Our target is the toxin ParE1/3/4.

Target sequence: MNYRILFHPRAEQDLIDLHRYIQESAGTVRALAYLSAIKAFCMSLATFPERGTVRDDIMQGIRIIGFKRTVSVAFLVKSDTVLILGVFYGGRNIAHDTFEDRD

Starting nanobody sequence: DVQLVESGGGLVQAGGSLRLSCAASGFTFSNSYMYWGRQAPGKGREWVSGISLAGIITAYASSVKGRFTISRDNAKNTLYLQMNNLKPEDTALYYCARNPGKYLATDDPDFDHWGQGTQVTVSS

Backbone model:
Amino acid sequence: MNYRILFHPRAEQDLIDLHRYIQESAGTVRALAYLSAIKAFCMSLATFPERGTVRDDIMQGIRIIGFKRTVSVAFLVKSDTVLILGVFYGGRNIAHDTFEDRD
Amino acid sequence: DVQLVESGGGLVQAGGSLRLSCAASGFTFSNSYMYWGRQAPGKGREWVSGISLAGIITAYASSVKGRFTISRDNAKNTLYLQMNNLKPEDTALYYCARNPGKYLATDDPDFDHWGQGTQVTVSS
């Protein structure tokens, strides 16, 4: 079963911020490749999306899944959709207030 | 008075390329998800592509994926569609559209506004 993938605008902003960070530290070529890989990973959640760790303490039903041990993707799974809520660098503390404007 | 004005259509041989533009006015372009659609003669509307607010995330109908590239320039309030390796079945009236929904849809969204369109005709 293929789920529809939706991106919250704050998740796009997270991707912009991460791209800038990697570009400044590792150069444009690596930053573009990494961004492309993250986007492809998000799209892969269209199949078998009930992955990662459920973190109801942060937001009811939210799932957190790691990508390449450096990035966390936060998302919700509904009946036929996956909503990508955020993309975070792995050392960042993800808490309830991170998502107050993201549901 | 939302306005969307497409340009760049024309007659092209199969295998050729065209670049469509859509000039937007009457709304905050950078806050709207933007889309391309098309309509062939005697057929219903077909969703072609969509793009996120900053242009980082894009989506395509399976019939055009790998051949078409959507982009936007928020400083110029302009949406683009680069069409490569064109086929006769791509012949249609192409229009840009918006849906001010909360999220980017990565499949066939509903639209609230669209332009008059620009004709693309692909000859064999």
């Amino acid at each position: 079963m293929n789920y529809r993938i939706l991106f919250h605008p704050r998740a796009e902003q997270d991707l912009i911020d991460l791209h800038r960070y990697i570009q400044e530290s590792a150069g444009t070529v690596r930053a573009l490749a990494y961004l492309s890989a993250i986007k492809a990973f998000c799209m892969s959640l269209a199949t078998f999306p009930e992955r990662g760790t459920v973190r109801d303490d942060i937001m009811q039903g939210i799932r957190i899944i790691g990508f390449k041990r450096t990035v966390s993707v936060a998302f919700l799974v509904k009946s036929d959709t996956v909503l990508i809520l955020g993309v975070f660098y792995g050392g960042r503390n993800i808490a309830h207030d991170t998502f107050e404007d993201r549901d | 008075d939302v306005q969307l004005v497409e340009s760049g259509g024309g007659l092209v041989q199969a295998g050729g390329s065209l670049r469509l533009s859509c000039a937007a006015s009457g709304f905050t372009f950078s806050n709207s998800y933007m889309y391309w659609g098309r309509q062939a003669p005697g057929k219903g509307r077909e969703w072609v592509s969509g793009i996120s607010l900053a242009g980082i995330i894009t989506a395509y109908a399976s019939s055009v994926k790998g051949r078409f590239t959507i982009s936007r320039d928020n400083a110029k309030n302009t949406l683009y569609l680069q069409m490569n390796n064109l086929k006769p079945e791509d012949t249609a009236l192409y229009y840009c559209a918006r849906n001010p929904g909360k999220y980017l849809a990565t499949d066939d969204p509903d639209f609230d506004h669209w332009g008059q369109g620009t004709q693309v005709t692909v000859s064999s």

Every structure and every effect on binding here is a computational prediction, not a measurement.

## Variant 1: L104D

With L104D, predicted binding goes down sharply. The binder's Leu104, numbered sequentially along its chain, sits in CDR3 and only brushes the target's Ile5, Leu6 and Phe7. With aspartate there, the binder has no reliable placement, perhaps because a charge is costly beside this hydrophobic strand. The starting design remains our baseline, the best design so far.

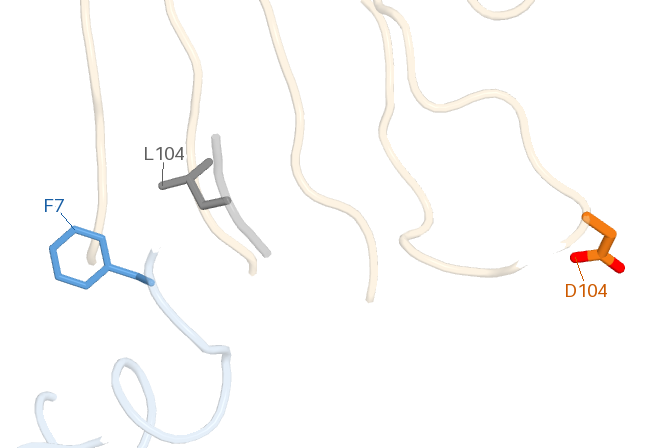
L104D laid onto the earlier design's pose, with the old side chain gray, the new one orange and the target's Phe7 blue. Dashes in these pictures mark polar contacts in a single prediction; a bond that most other predictions lack is treated as absent in the text.

## Variant 2: L53N

L53N leaves the nanobody a weaker binder in the prediction. Leu53, in CDR2, hydrogen bonds through its backbone to the target's Glu12, while the asparagine variant finds no convincing pose. Asparagine could offer the same backbone bond, so leucine may help by shaping the loop. We keep the baseline.

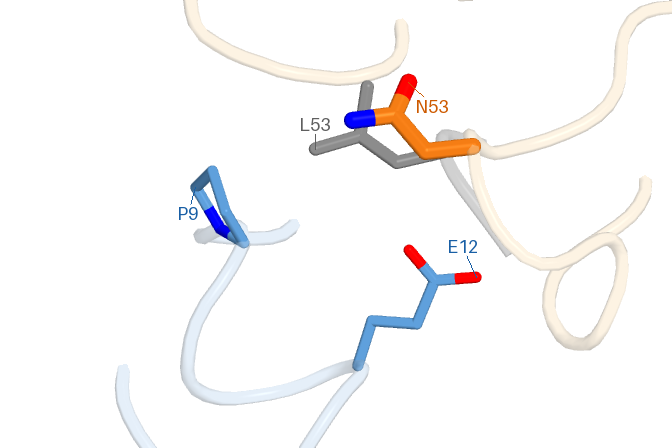
L53N beside the target's Pro9 and Glu12.

## Variant 3: I56F

If we make I56F, binding is expected to improve. Ile56, in CDR2, makes backbone hydrogen bonds to the target's Glu12 and Lys39 and rests against Glu12, Ile16 and Leu35. Phenylalanine keeps all of that and also reaches the target's Leu15 and His19, so the larger ring seems to cover this helical surface more fully.

CDR3 gains contacts too. The binder's Leu104 and Thr106 pair backbone to backbone with the target's Phe7 and Ile5, respectively, and Leu104 settles against Phe7. This variant becomes the baseline.

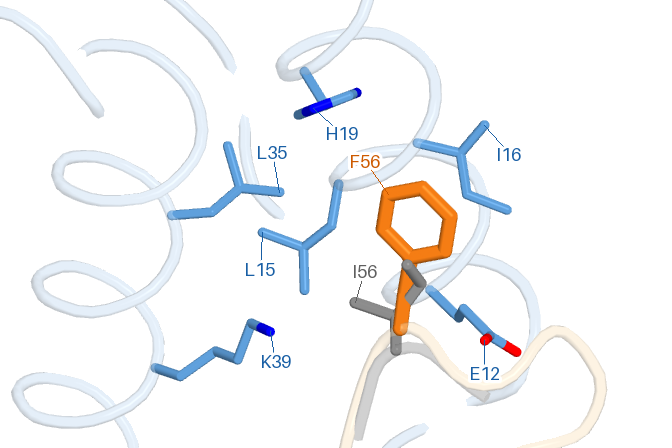
I56F among the target's Glu12, Leu15, Ile16, His19, Leu35 and Lys39.

## Variant 4: F111I

Of the two, the baseline and the F111I variant, the better predicted binder is the variant. Neither phenylalanine nor isoleucine at this CDR3 position touches the target consistently, so the contacts don't explain the gain. We carry F111I forward.

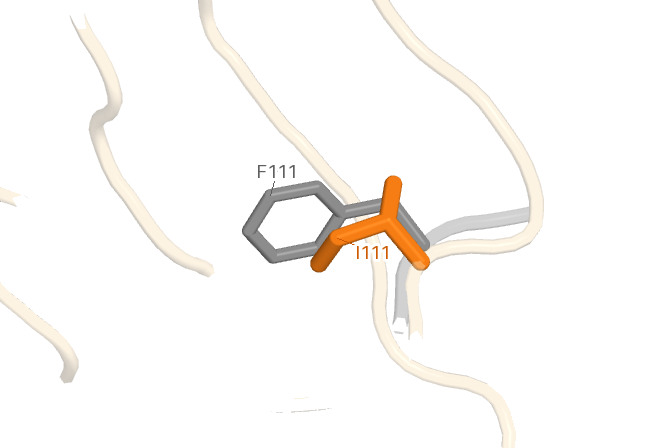
F111I, with no target residue close enough to be drawn.

## Variant 5: I57W

The binder bearing I57W is predicted to underperform the baseline by a wide margin. Ile57, in CDR2, nestles against the target's Phe7, Glu12 and Leu15, where strand meets helix. With tryptophan, the binder cannot be placed with confidence, which suggests that the double ring is too bulky here. Ile57 stays.

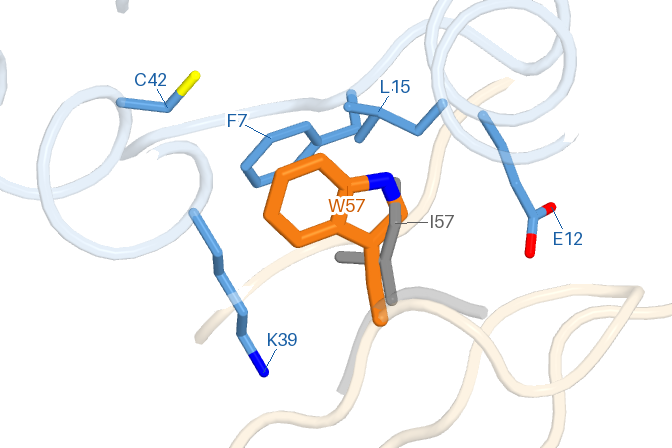
I57W with the target's Phe7, Glu12, Leu15, Lys39 and Cys42.

## Variant 6: D107V

What happens to computed binding with D107V is that it goes up. Asp107, in CDR3, lies against the target's Arg4 and forms a salt bridge with it. Valine gives up the charge pair, keeps the packing and makes a backbone hydrogen bond to Arg4. An exposed salt bridge can be worth little, and valine's preference for an extended backbone may suit a segment running alongside a strand. This is our new baseline.

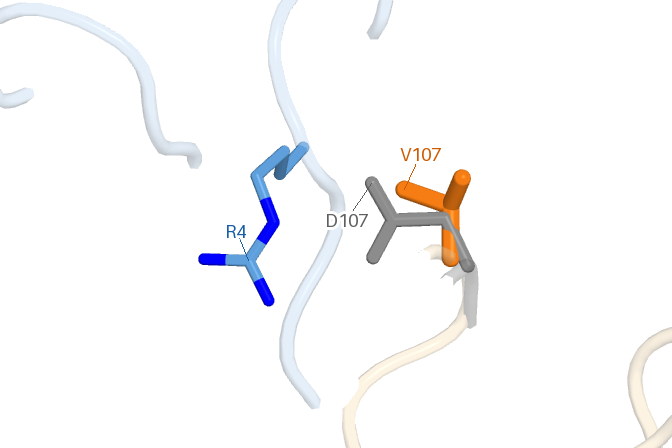
D107V next to the target's Arg4.

## Variant 7: I57V

I57V leaves us with a weaker predicted binder. Where isoleucine reaches the target's Phe7, Glu12 and Leu15, valine, one carbon smaller, holds on to Phe7 alone. The binder's Leu104 also loses its packing against Phe7. Taken with the tryptophan result, this points to a space closely matched to isoleucine, which we retain.

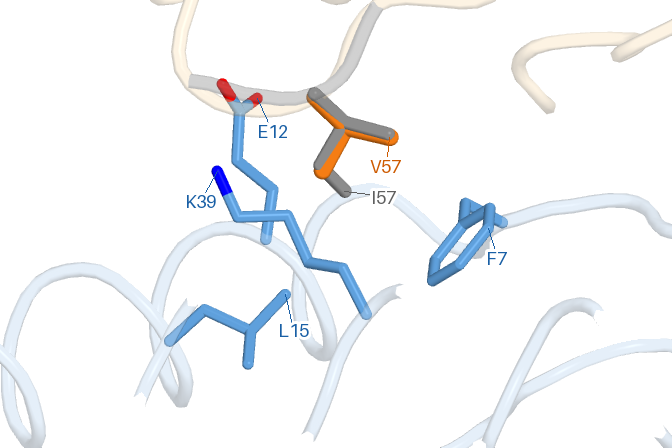
I57V with the target's Phe7, Glu12, Leu15 and Lys39.

## Variant 8: L104Q

If we make L104Q, binding is expected to be badly compromised. In this baseline, Leu104 both packs against the target's Phe7 and shares a backbone hydrogen bond with it. With glutamine, no dependable pose emerges. Since glutamine is neutral and aspartate also fares poorly, the trouble is probably polarity in general. The baseline stands.

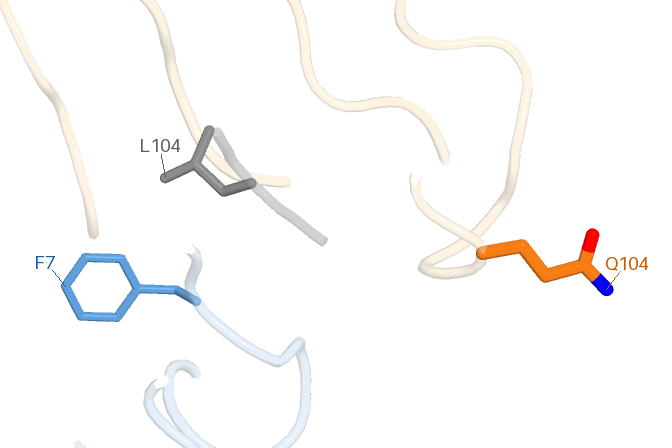
L104Q laid onto the earlier design's pose, beside the target's Phe7.

## Variant 9: L53Y

Between the baseline and the L53Y variant, the better modelled binder is the baseline, by far. Leu53 now only grazes the target's Pro9 and Glu12, whereas tyrosine leans against Pro9. That added contact doesn't account for the loss, though the ring might disturb the CDR2 loop that holds Glu12. We stay with leucine.

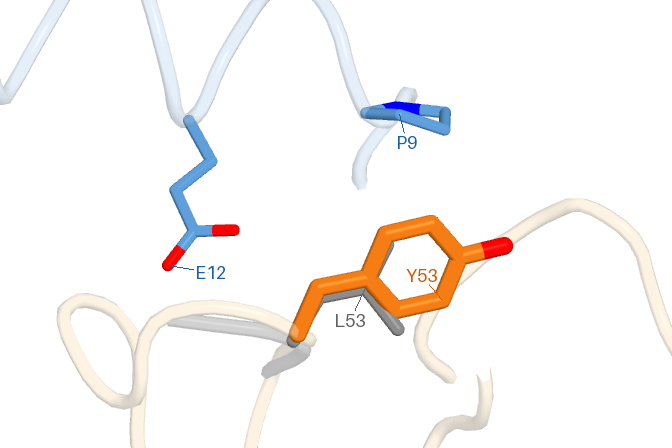
L53Y near the target's Pro9 and Glu12.

## Variant 10: T106N

The binder bearing T106N falls far short of the baseline in predicted binding. Thr106, in CDR3, hydrogen bonds to the backbone of the target's Ile5 and packs against Ile5, Phe7 and Met43. Asparagine preserves all of this except the Phe7 contact. Threonine probably suits the spot because it offers both a hydroxyl for the backbone and a methyl for the hydrophobic neighbours. We keep it.

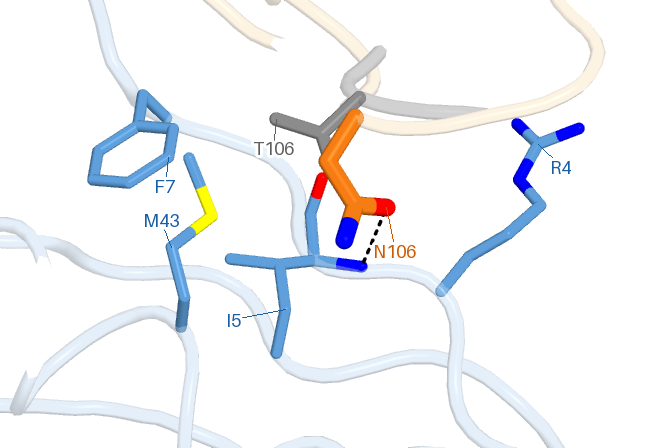
T106N with the target's Arg4, Ile5, Phe7 and Met43.

## Variant 11: A105G

With A105G, computed binding drops steeply. Ala105, in CDR3, makes only glancing contact with the target's Arg4, Ile5 and Leu6, yet with glycine the binder's position becomes uncertain. Glycine's flexibility may loosen the stretch of loop that pairs with the target strand. The edit is dropped.

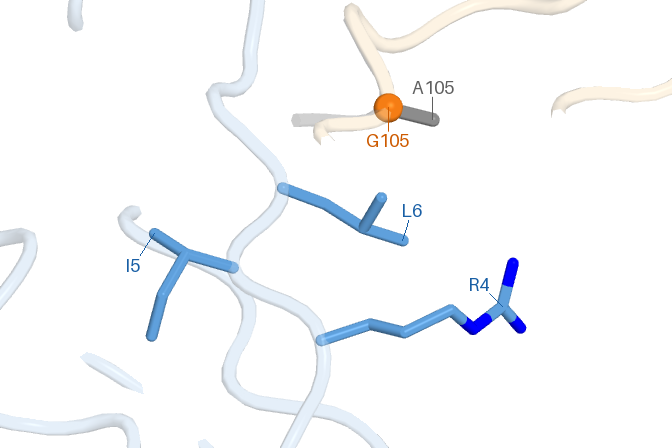
A105G alongside the target's Arg4, Ile5 and Leu6.

## Variant 12: A105Y

A105Y leaves the nanobody a weaker binder, as modelled. Tyrosine packs against the target's Arg4 and Leu6, which alanine merely skims, so extra contact again brings no benefit. One reading is that alanine restrains the backbone more than glycine does, without a large ring to accommodate. Ala105 remains.

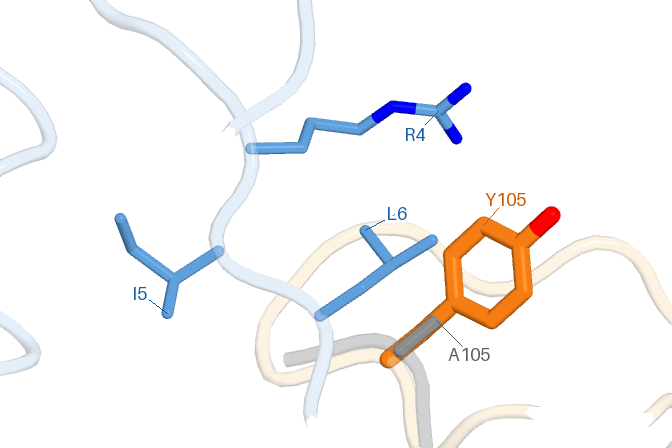
A105Y alongside the target's Arg4, Ile5 and Leu6.

## Variant 13: Y33G

If we make Y33G, binding is predicted to suffer greatly. Tyr33, in CDR1, lightly touches the target's Phe7 and Pro9, and glycine makes no lasting contact. Elsewhere, the binder's Leu53 gains packing against Pro9, but Leu104 and Val107 lose theirs against the target's Phe7 and Arg4. The tyrosine may therefore support the neighbouring loops, and it stays in the baseline.

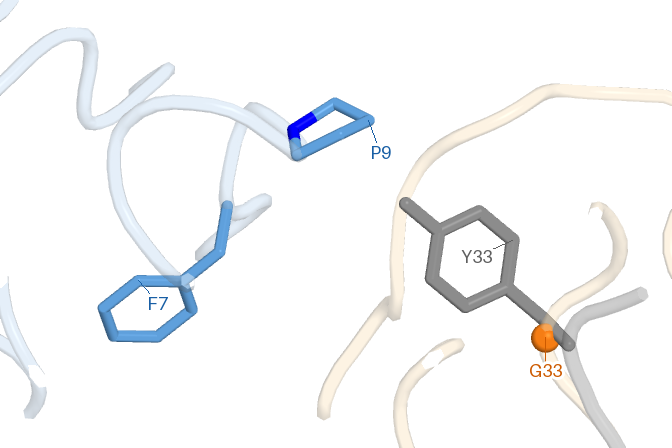
Y33G near the target's Phe7 and Pro9.

## Variant 14: L104F

Of the baseline and the L104F variant, the stronger predicted binder is the variant. Like leucine, phenylalanine pairs its backbone with the target's Phe7 and packs against that residue. The contacts alone don't separate the two, but one aromatic ring may fit more snugly against another. L104F joins the baseline.

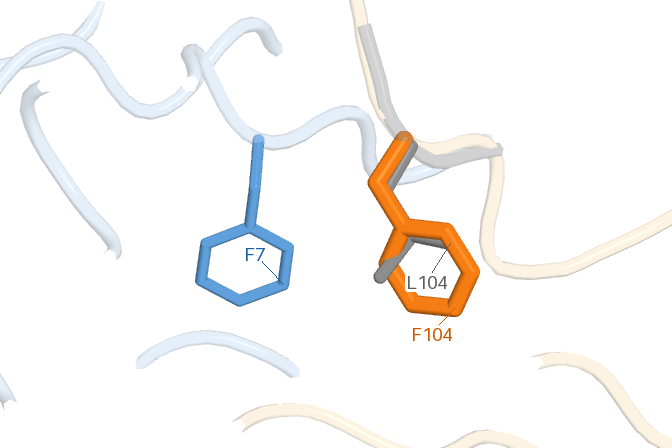
L104F beside the target's Phe7.

## Variant 15: F104H

The binder bearing F104H is computed to do far worse than the baseline. Histidine retains the backbone hydrogen bond with the target's Phe7 but loses the packing. A ring alone is apparently not enough, and the aspartate, glutamine and histidine results all suggest that this position needs a hydrophobic side chain. We keep Phe104.

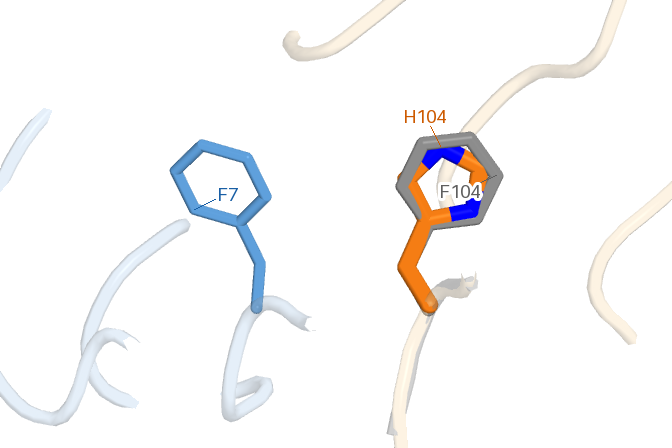
F104H beside the target's Phe7.

## Variant 16: A54Y

With A54Y, predicted binding stays about where it is. Ala54, in CDR2, makes a backbone hydrogen bond to the target's Glu12. Tyrosine keeps it and adds packing against Glu12 and Ile16, so the backbone seems to matter more here than the side chain. The baseline is unchanged.

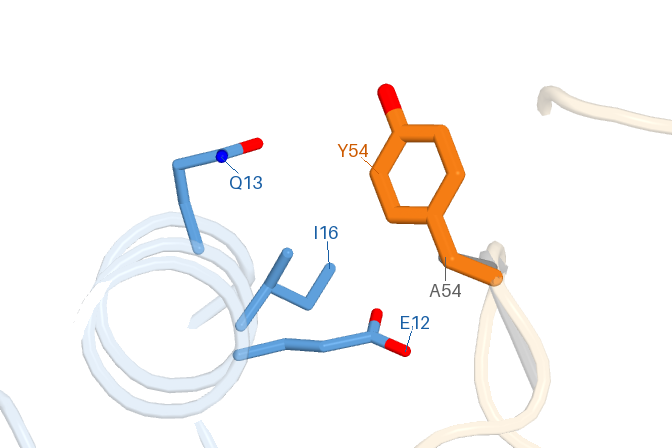
A54Y with the target's Glu12, Gln13 and Ile16.

## Variant 17: Y103R

Y103R leaves us with a binder predicted to be weaker. The binder's Tyr103, in CDR3, lies against the target's Leu6, His8 and Leu83 and hydrogen bonds to the backbone of the target's Asp103. Arginine keeps all but the His8 contact. A flexible, charged chain probably covers this largely nonpolar patch less well than a flat ring does. Tyr103 stays.

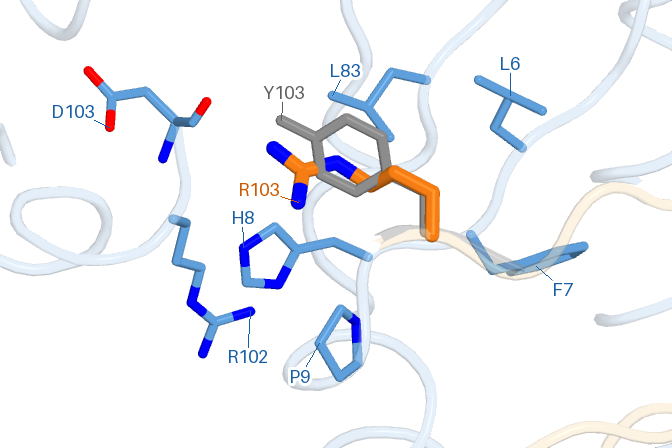
Y103R among the target's Leu6, Phe7, His8, Pro9, Leu83, Arg102 and Asp103.

## The resulting design

The best design overall is variant 14, which carries I56F/L104F/D107V/F111I and is predicted to bind far better than the starting nanobody.

Final sequence: DVQLVESGGGLVQAGGSLRLSCAASGFTFSNSYMYWGRQAPGKGREWVSGISLAGFITAYASSVKGRFTISRDNAKNTLYLQMNNLKPEDTALYYCARNPGKYFATVDPDIDHWGQGTQVTVSS

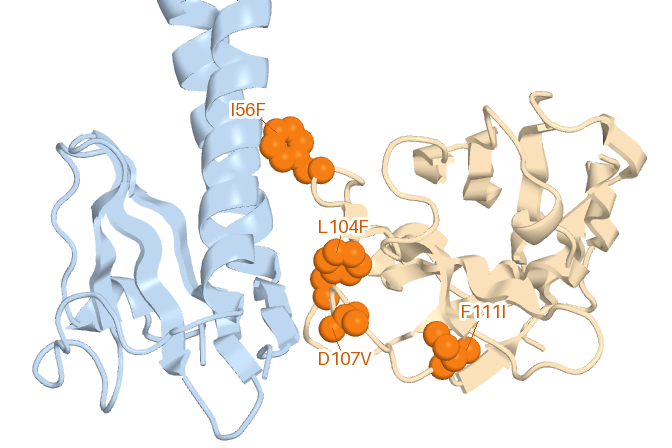
The whole final complex, with the target pale blue, the binder pale orange and the side chains that differ from the start as orange spheres.

So what does this target want from a binder? On its helices, the predictions favor a CDR2 that holds the target's Glu12 through hydrogen bonds from Ser52 and the backbones of Ala54, Gly55 and Phe56. They prefer a broad aromatic side chain at binder position 56 and isoleucine's size at 57, while 54 accepts alanine or tyrosine.

Along the target strand from Arg4 to His8, they favor a CDR3 that combines backbone hydrogen bonds with hydrophobic packing. That means tyrosine at 103, phenylalanine at 104, threonine at 106 and valine at 107, even at the cost of a salt bridge.

They also favor the binder's Tyr33, Leu53, Ala105 and Ile111, although these touch the target little or not at all. And they advise against polar side chains at 104, glycine at 33 or 105, a change of size at 57, and bulky rings at 53 or 105, even when those rings add contacts.